# Editing a minibinder against a PemK-like protein

Target, a PemK-like protein: MMKPSSWEIWDAKVAFEDDPHTLKRRPVLVISPKDIFILSLKITSHEPRKMYPGEYQIKKWREAGLNKPSTVRCSKRLNLIESDFIKKRGKLQVIDMIEVRNILHEIKSKKL

Starting binder: MRRLRLTRRHRRLLRELLRHEQNEDFAGYVAEAVRRMPSEEAGVRAIRAILAAARQADAEDEY

The predicted pose of the binder on its target:
């Protein structure tokens, strides 16, 4: 299996929050390897929520390999390992990469 | 604008948010926003709303 690389979208095994013994196959956005972990962000099909900062609706989701309009949750980190990754769907397009990068920078710098 | 001190109520809720989102940068981001709010209660309401939305999103997990 090729290693997941930054800005790629993969199906991965992610633990269910209410039951960590239950794994669910979900799309994730790969951000960066960090030691043995591959820092990723959760992707959902919900529209960005008004009360929740850090959600970004992907503009070119078809080109990225997603099946429907999708949102990146920049607030929710997933620390995955290589064996959690199942299948590559594609890669974010540059217009969406820029926006996600800006949101991640804003969160890290504590800018409001 | 003057920054508020984070209270025990704020810190408890921020710890729950950190546990749920697994993102210390985001918890700090929310904490900084809370410090600039007009009152302790405004901050408590904001963190609760954010945490409730996060829990709902994970419960509904529709992909």
């Amino acid at each position: 299996m090729m290693k997941p690389s930054s800005w790629e979208i993969w199906d991965a095994k992610v633990a269910f929050e209410d039951d960590p013994h239950t794994l669910k196959r979900r799309p994730v956005l790969v951000i960066s390897p960090k030691d043995i972990f591959i820092l990723s962000l959760k992707i959902t099909s919900h529209e960005p929520r008004k009360m929740y900062p850090g959600e970004y609706q992907i503009k070119k989701w078809r080109e990225a390999g997603l099946n429907k309009p999708s949102t990146v949750r920049c607030s929710k980190r997933l620390n995955l390992i290589e064996s959690d990754f199942i299948k590559k769907r594609g890669k974010l397009q540059v217009i969406d990469m820029i926006e996600v990068r800006n949101i991640l920078h804003e969160i890290k710098s504590k800018k409001l | 604008m003057r920054r508020l001190r984070l209270t025990r109520r704020h810190r408890r809720l921020l710890r729950e948010l950190l546990r749920h989102e697994q993102n210390e940068d985001f918890a700090g981001y929310v904490a900084e926003a809370v410090r600039r709010m007009p009152s302790e209660e405004a901050g408590v309401r904001a963190i609760r709303a954010i945490l409730a939305a996060a829990r709902q999103a994970d419960a509904e997990d529709e992909y």

All structures and binding outcomes here are computer predictions, not measurements.

## 1. D58A

Problem: How does the binder edit D58A look for binding?

Solution: Very poor; predicted binding deteriorates sharply. In the third helix, D58 forms salt bridges with the target's K42, R73 and K76, despite lying near its acidic E17. With alanine, no reliable pose emerges, suggesting that these bridges anchor the binder. The starting sequence remains the working design.

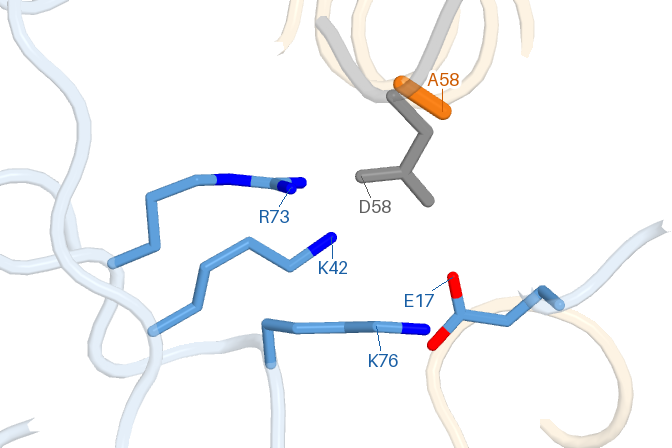
D58A with target residues E17, K42, R73 and K76; the old side chain is gray, the new one orange and the target's residues blue. Dashes in these pictures mark polar contacts in a single prediction; the text follows the consensus of the predictions, so the two can differ.

## 2. A54Q

Problem: How does A54Q change affinity for the target?

Solution: It is predicted to lower it. A54, in the third helix, rests against the target's Y52. The glutamine variant cannot be placed with confidence, perhaps because the longer side chain has too little room. A54 stays.

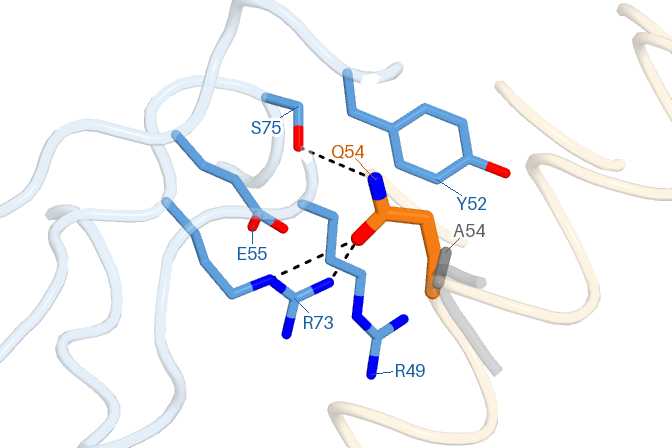
A54Q with target residues R49, Y52, E55, R73 and S75.

## 3. H20Q

Problem: Does the H20Q variant represent an improvement in binding?

Solution: Yes, a predicted improvement. In the first helix, H20 leans on the target's E17 and hydrogen-bonds through its backbone to K76. Glutamine keeps the bond and gives up the E17 contact. Elsewhere, binder D58, D61 and E62 gain contacts with target K76, K24 and S45 respectively, so the benefit may be indirect. H20Q joins the working design.

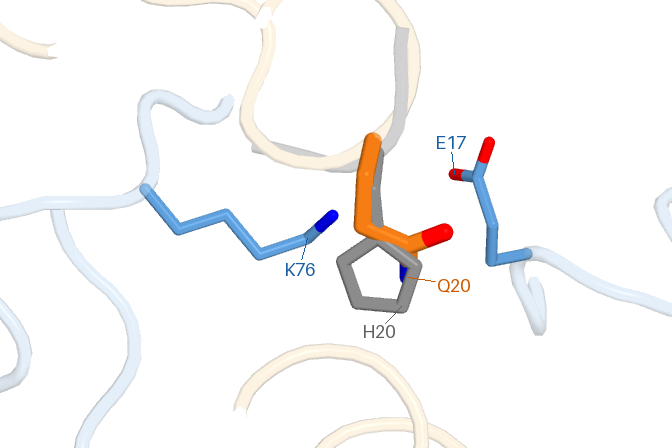
H20Q with target residues E17 and K76.

## 4. E21N

Problem: Does the E21N variant hold the target more tightly?

Solution: Seemingly not; its modelled grip loosens greatly. From the first helix, E21 makes a salt bridge with the target's R73, hydrogen bonds with Y52 and S75, and a backbone bond with R77. Asparagine yields no dependable pose, probably lacking the charge and reach for this network. E21 stays.

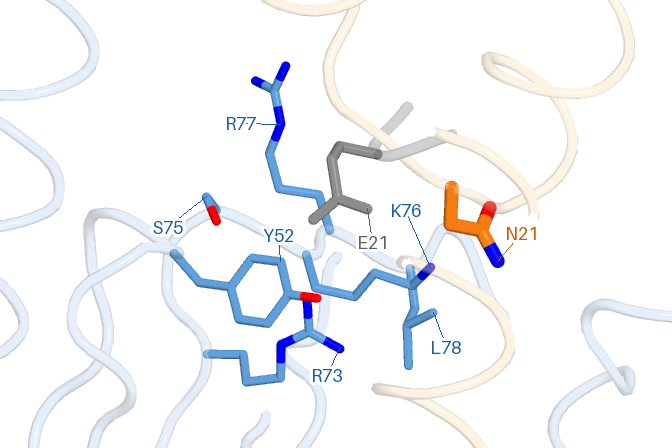
E21N with target residues Y52, R73, S75, K76 and R77.

## 5. Y29W

Problem: How does Y29W look for binding?

Solution: Unremarkable, with predicted binding about the same. In the second helix, Y29 lies against the target's P53, E106, I107, K110 and L112. Tryptophan keeps all but L112 and hydrogen-bonds to the backbone of target K111. The site seems to accept either large aromatic ring, and Y29 stays.

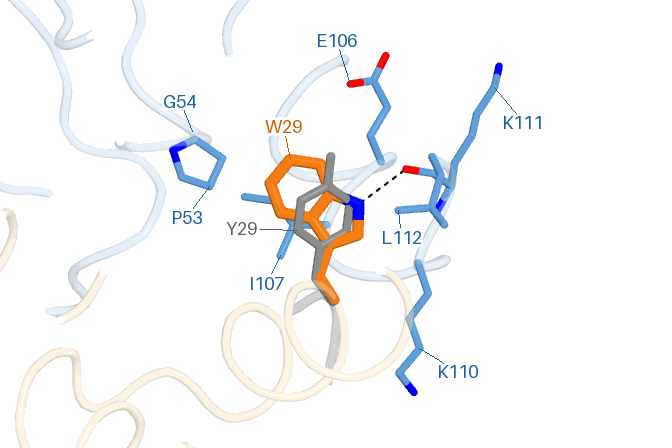
Y29W with target residues P53, E106, I107, K110, K111 and L112.

## 6. A33R

Problem: How does A33R change affinity for the target?

Solution: It is predicted to raise it. A33, in the second helix, touches only the target's L112, whereas arginine also reaches P53. No salt bridge appears, so the gain may come from its long carbon chain covering nonpolar surface. A33R is carried forward.

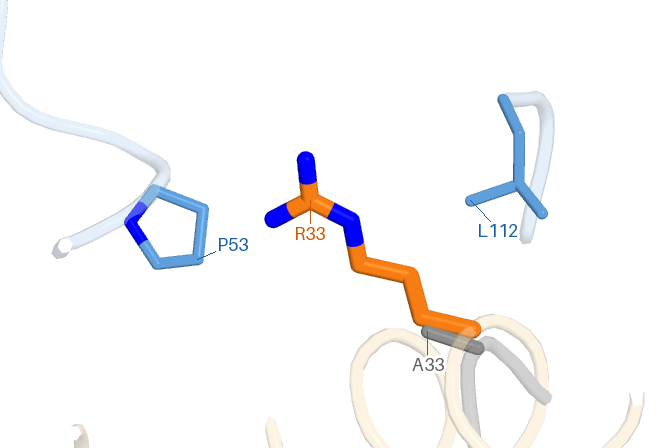
A33R with target residues P53 and L112.

## 7. D25Q

Problem: Is the D25Q variant an improvement in binding?

Solution: No, a large predicted regression. In the second helix, D25 pairs with the target's R77 and sits against K108. Glutamine keeps only the K108 contact, and binder N23 also loses its hydrogen bond to R77. A negative charge seems important beside these basic residues, and D25 is retained.

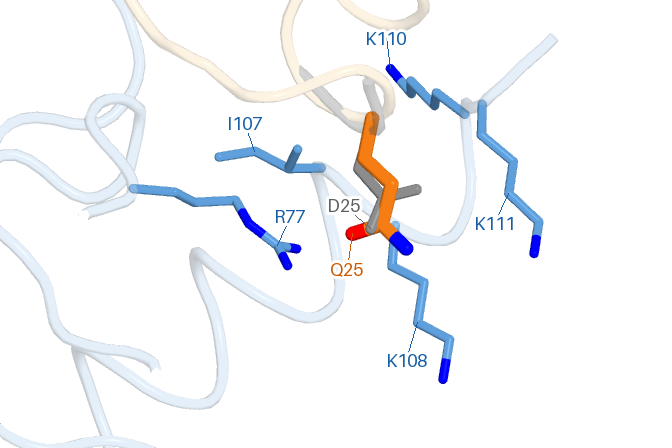
D25Q with target residues R77, I107, K108 and K110.

## 8. F26E

Problem: Does the F26E variant hold the target more tightly?

Solution: Seemingly not; its computed grip is far weaker. F26, in the second helix, nestles among the target's Y52, P53, S75 and I107. Glutamate leaves the pose uncertain, plausibly because it puts a charge on a largely nonpolar patch. F26 stays.

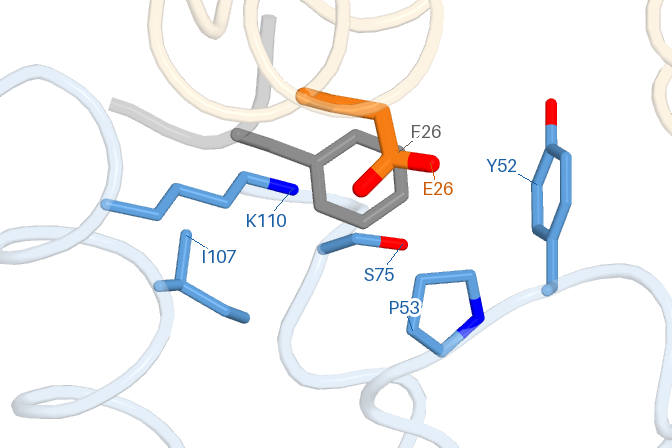
F26E with target residues Y52, P53, S75 and I107.

## 9. E62D

Problem: How does E62D look for binding?

Solution: Unremarkable; predicted binding barely changes. In the binder's tail, E62 makes a backbone-to-backbone hydrogen bond with the target's S45. The shorter aspartate instead bonds to target S45, H46 and K68. These bonds bring no clear gain, perhaps because they merely replace bonds to water. E62 stays.

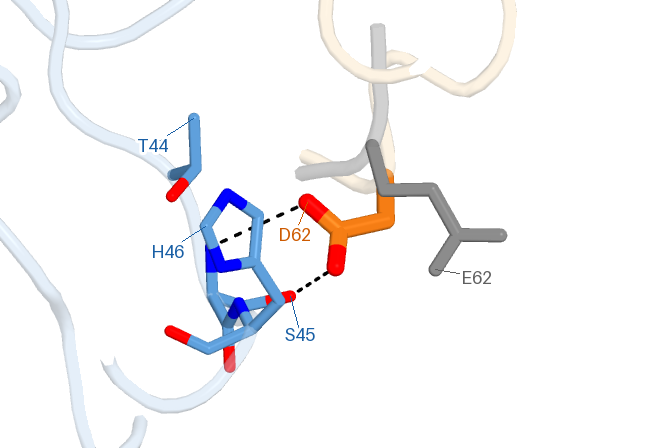
E62D with target residues T44, S45 and H46.

## 10. D58Y

Problem: How does D58Y change affinity for the target?

Solution: It is expected to lower it. Tyrosine touches and hydrogen-bonds to the target's E17 and K42, but forfeits the salt bridges to K42, R73 and K76. Those new bonds may explain why it costs less than alanine did, yet both variants point to a need for negative charge. D58 stays.

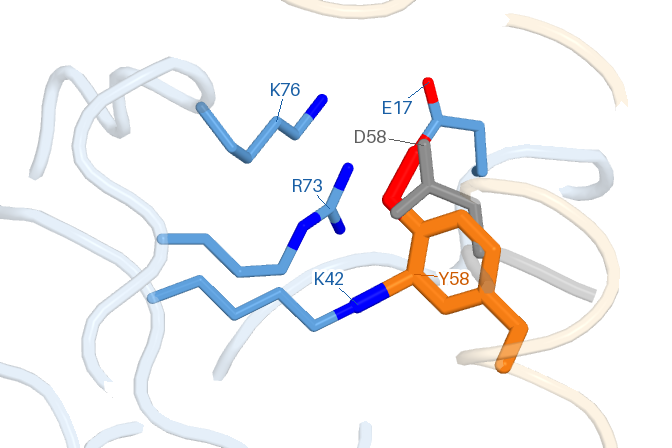
D58Y with target residues E17, K42, R73 and K76.

## 11. A53D

Problem: Does the A53D variant represent an improvement in binding?

Solution: No, a predicted regression. In the third helix, A53 touches the target's Y52 and bonds through its backbone to R49. Aspartate trades that bond for a salt bridge with R49, while binder R33 loses contact with target P53. The bridge may not repay the cost of placing a charge against Y52. A53 stays.

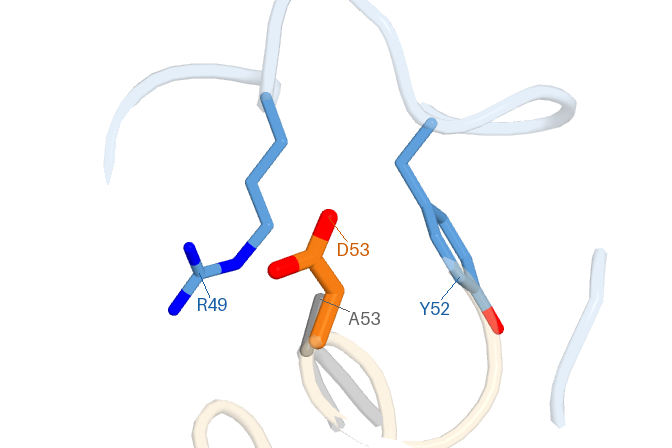
A53D with target residues R49 and Y52.

## 12. N23I

Problem: Does the N23I variant hold the target more tightly?

Solution: Seemingly not; its modelled grip slackens considerably. From the loop between the first two helices, N23 hydrogen-bonds to the target's R77 and to the backbone of C74 and S75. Isoleucine still touches S75 and R77 but makes none of these bonds, and binder E21 loses its backbone bond to R77. The site appears to need a polar group, so N23 is kept.

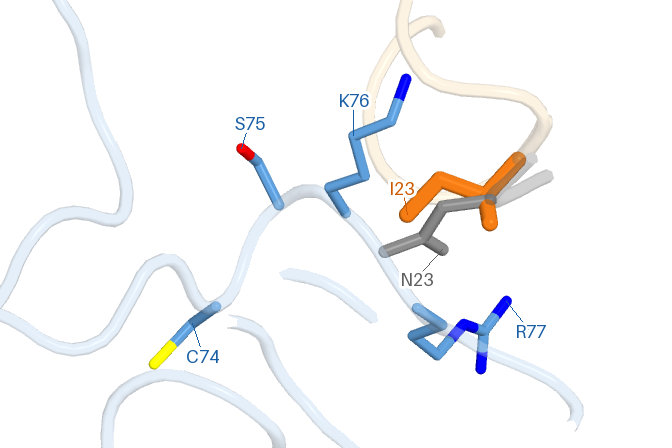
N23I with target residues C74, S75 and R77.

## 13. R36I

Problem: How does R36I look for binding?

Solution: Promising: predicted binding improves. Both side chains, at this spot in the second helix, touch only the target's L112, and nonpolar isoleucine is plausibly the better partner for leucine. Contacts also shift elsewhere: binder A54 gains a backbone bond to target R73, while binder N23 loses its bond to C74. R36I enters the working design.

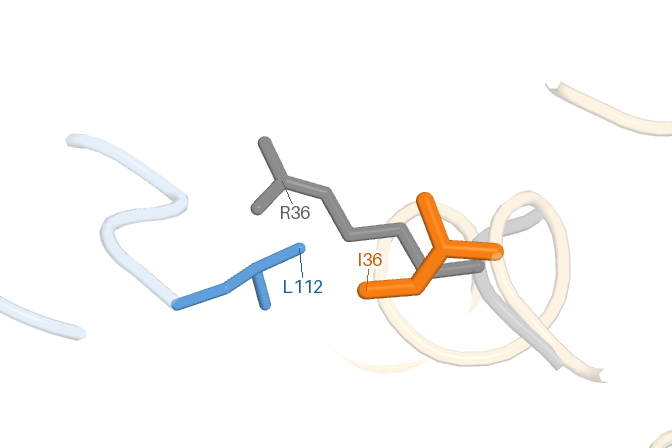
R36I with target residue L112.

## 14. E32D

Problem: How does E32D change affinity for the target?

Solution: It is predicted to lower it steeply. E32, in the second helix, lies against the target's K110, whereas aspartate only grazes K110 and K111. Binder Y29 also loses contact with K110, and binder D25 loses the salt bridge it now makes there. With charge unchanged, glutamate's extra length seems to matter. E32 stays.

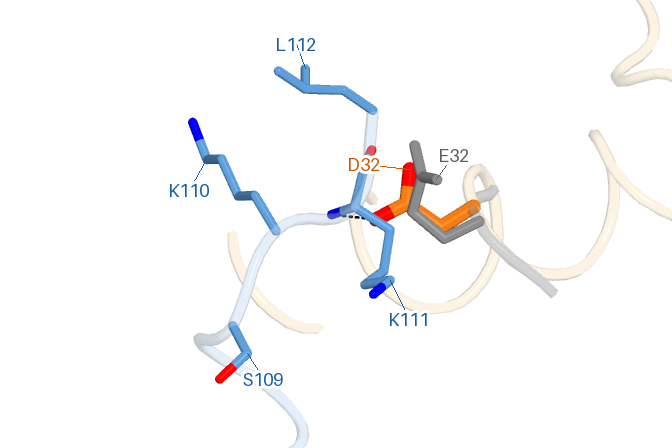
E32D with target residues K110, K111 and L112.

## 15. Q20E

Problem: Is the Q20E variant an improvement in binding?

Solution: No, a severe predicted regression. The backbone bond to the target's K76 survives, so the residue's own contacts do not explain the drop. Repulsion from the target's nearby E17 is one possibility. The bridge from binder D25 to target K110 and the bond from binder A54 to target R73 also disappear. Q20 stays.

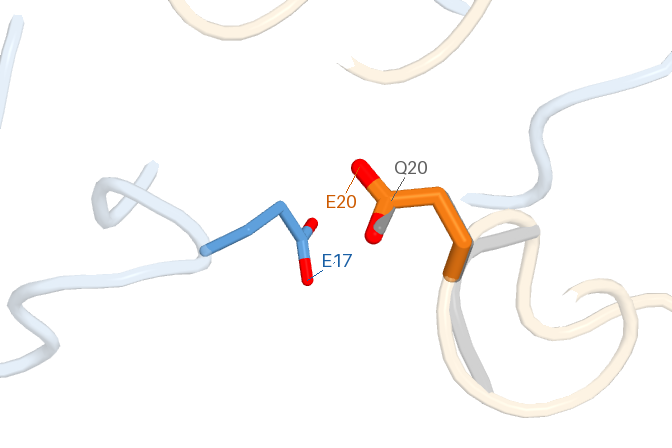
Q20E with target residue E17.

## 16. D25N

Problem: Does the D25N variant hold the target more tightly?

Solution: Seemingly not; its predicted grip is much looser. Asparagine touches the target's I107 and K108 but loses the salt bridges to R77 and K110. As with D25Q, binder N23 also lets go of its bond to R77. Because asparagine nearly matches aspartate in size, the missing charge is the likely cause. D25 stays.

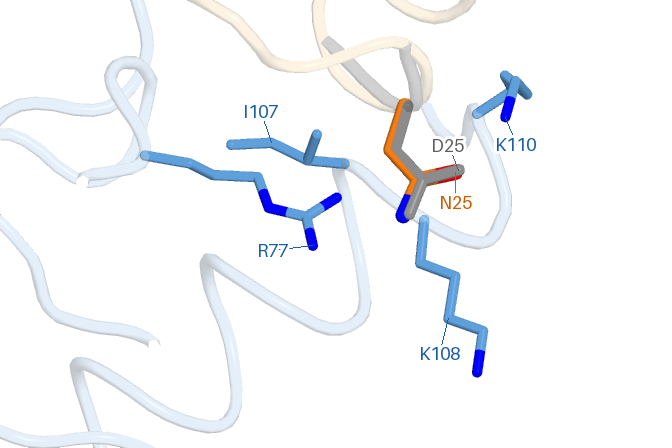
D25N with target residues R77, I107, K108 and K110.

## 17. E62D

Problem: How does E62D look for binding now that the working design includes R36I?

Solution: Poor; predicted binding deteriorates. Aspartate keeps contact with the target's H46 and swaps the backbone-to-backbone bond with S45 for other bonds to that serine. Next door, binder Y63 loses its contacts with target L66 and N67, which may account for the decline. An edit that is neutral in one design can evidently be costly in another. E62 stays.

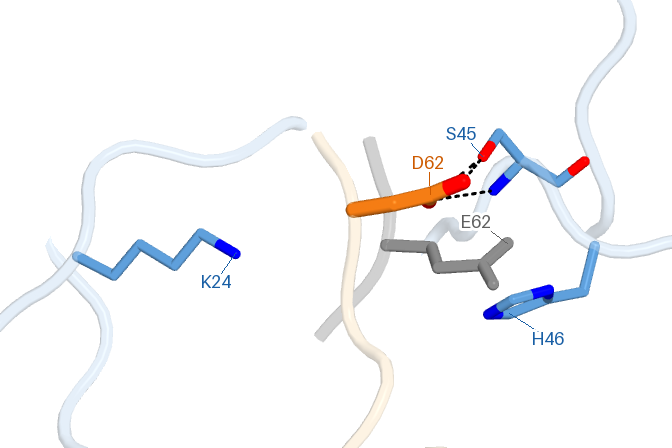
E62D with target residues K24, S45 and H46.

## 18. Y63V

Problem: How does Y63V change affinity for the target?

Solution: It is computed to lower it greatly. Y63, the binder's last residue, sits among the target's P27, T44, S45, L66 and K68 and hydrogen-bonds to the N67 backbone. Valine makes no lasting contact, probably because it is too small to fill the site and lacks a hydroxyl. Y63 stays.

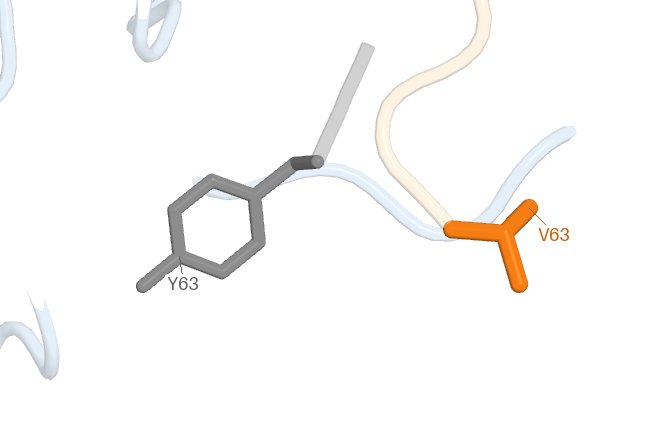
Y63V, with the previous binder superimposed on the new pose and no target residue within drawing range.

## The final design

The best design carries H20Q+A33R+R36I. It is predicted to bind far better than the starting binder, with a confidently modelled interface.

Final binder: MRRLRLTRRHRRLLRELLRQEQNEDFAGYVAERVRIMPSEEAGVRAIRAILAAARQADAEDEY

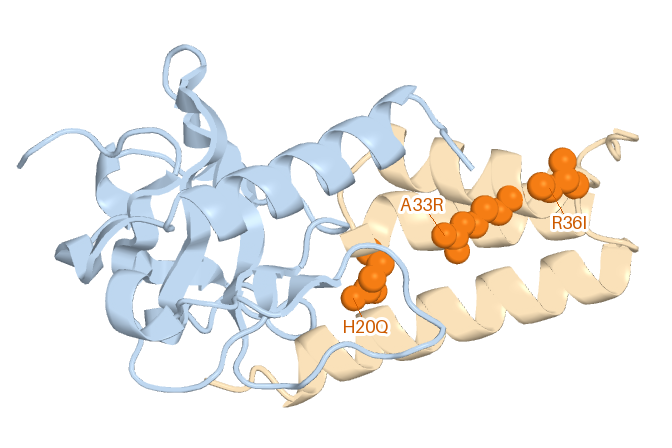
The whole final complex, with the target pale blue, the binder pale orange and the side chains that differ from the start as orange spheres.

## What this target wants from a binder

The predictions favor acidic side chains facing the target's basic residues: binder D58 against K42, R73 and K76, E21 against R73, and D25 against R77 and K110. Binder E32 appears to need its full length to lie along target K110, and N23 its amide to bond with target S75 and R77.

They also favor large rings at three binder positions: F26 on the target's P53 and I107, tyrosine or tryptophan at 29 beside I107 and K110, and Y63 near P27 and L66. Long or nonpolar side chains at binder 33 and 36 suit the target's L112. Neutral glutamine does best of the residues tried at binder 20, and alanine at 53 and 54, against target Y52.

The predictions argue against neutralizing the anchoring acids, shortening E32 or E62, shrinking Y63, enlarging A54 or making N23 nonpolar. Although much of this target surface is basic, added negative charge at binder 20, 26 or 53 is also predicted to weaken binding.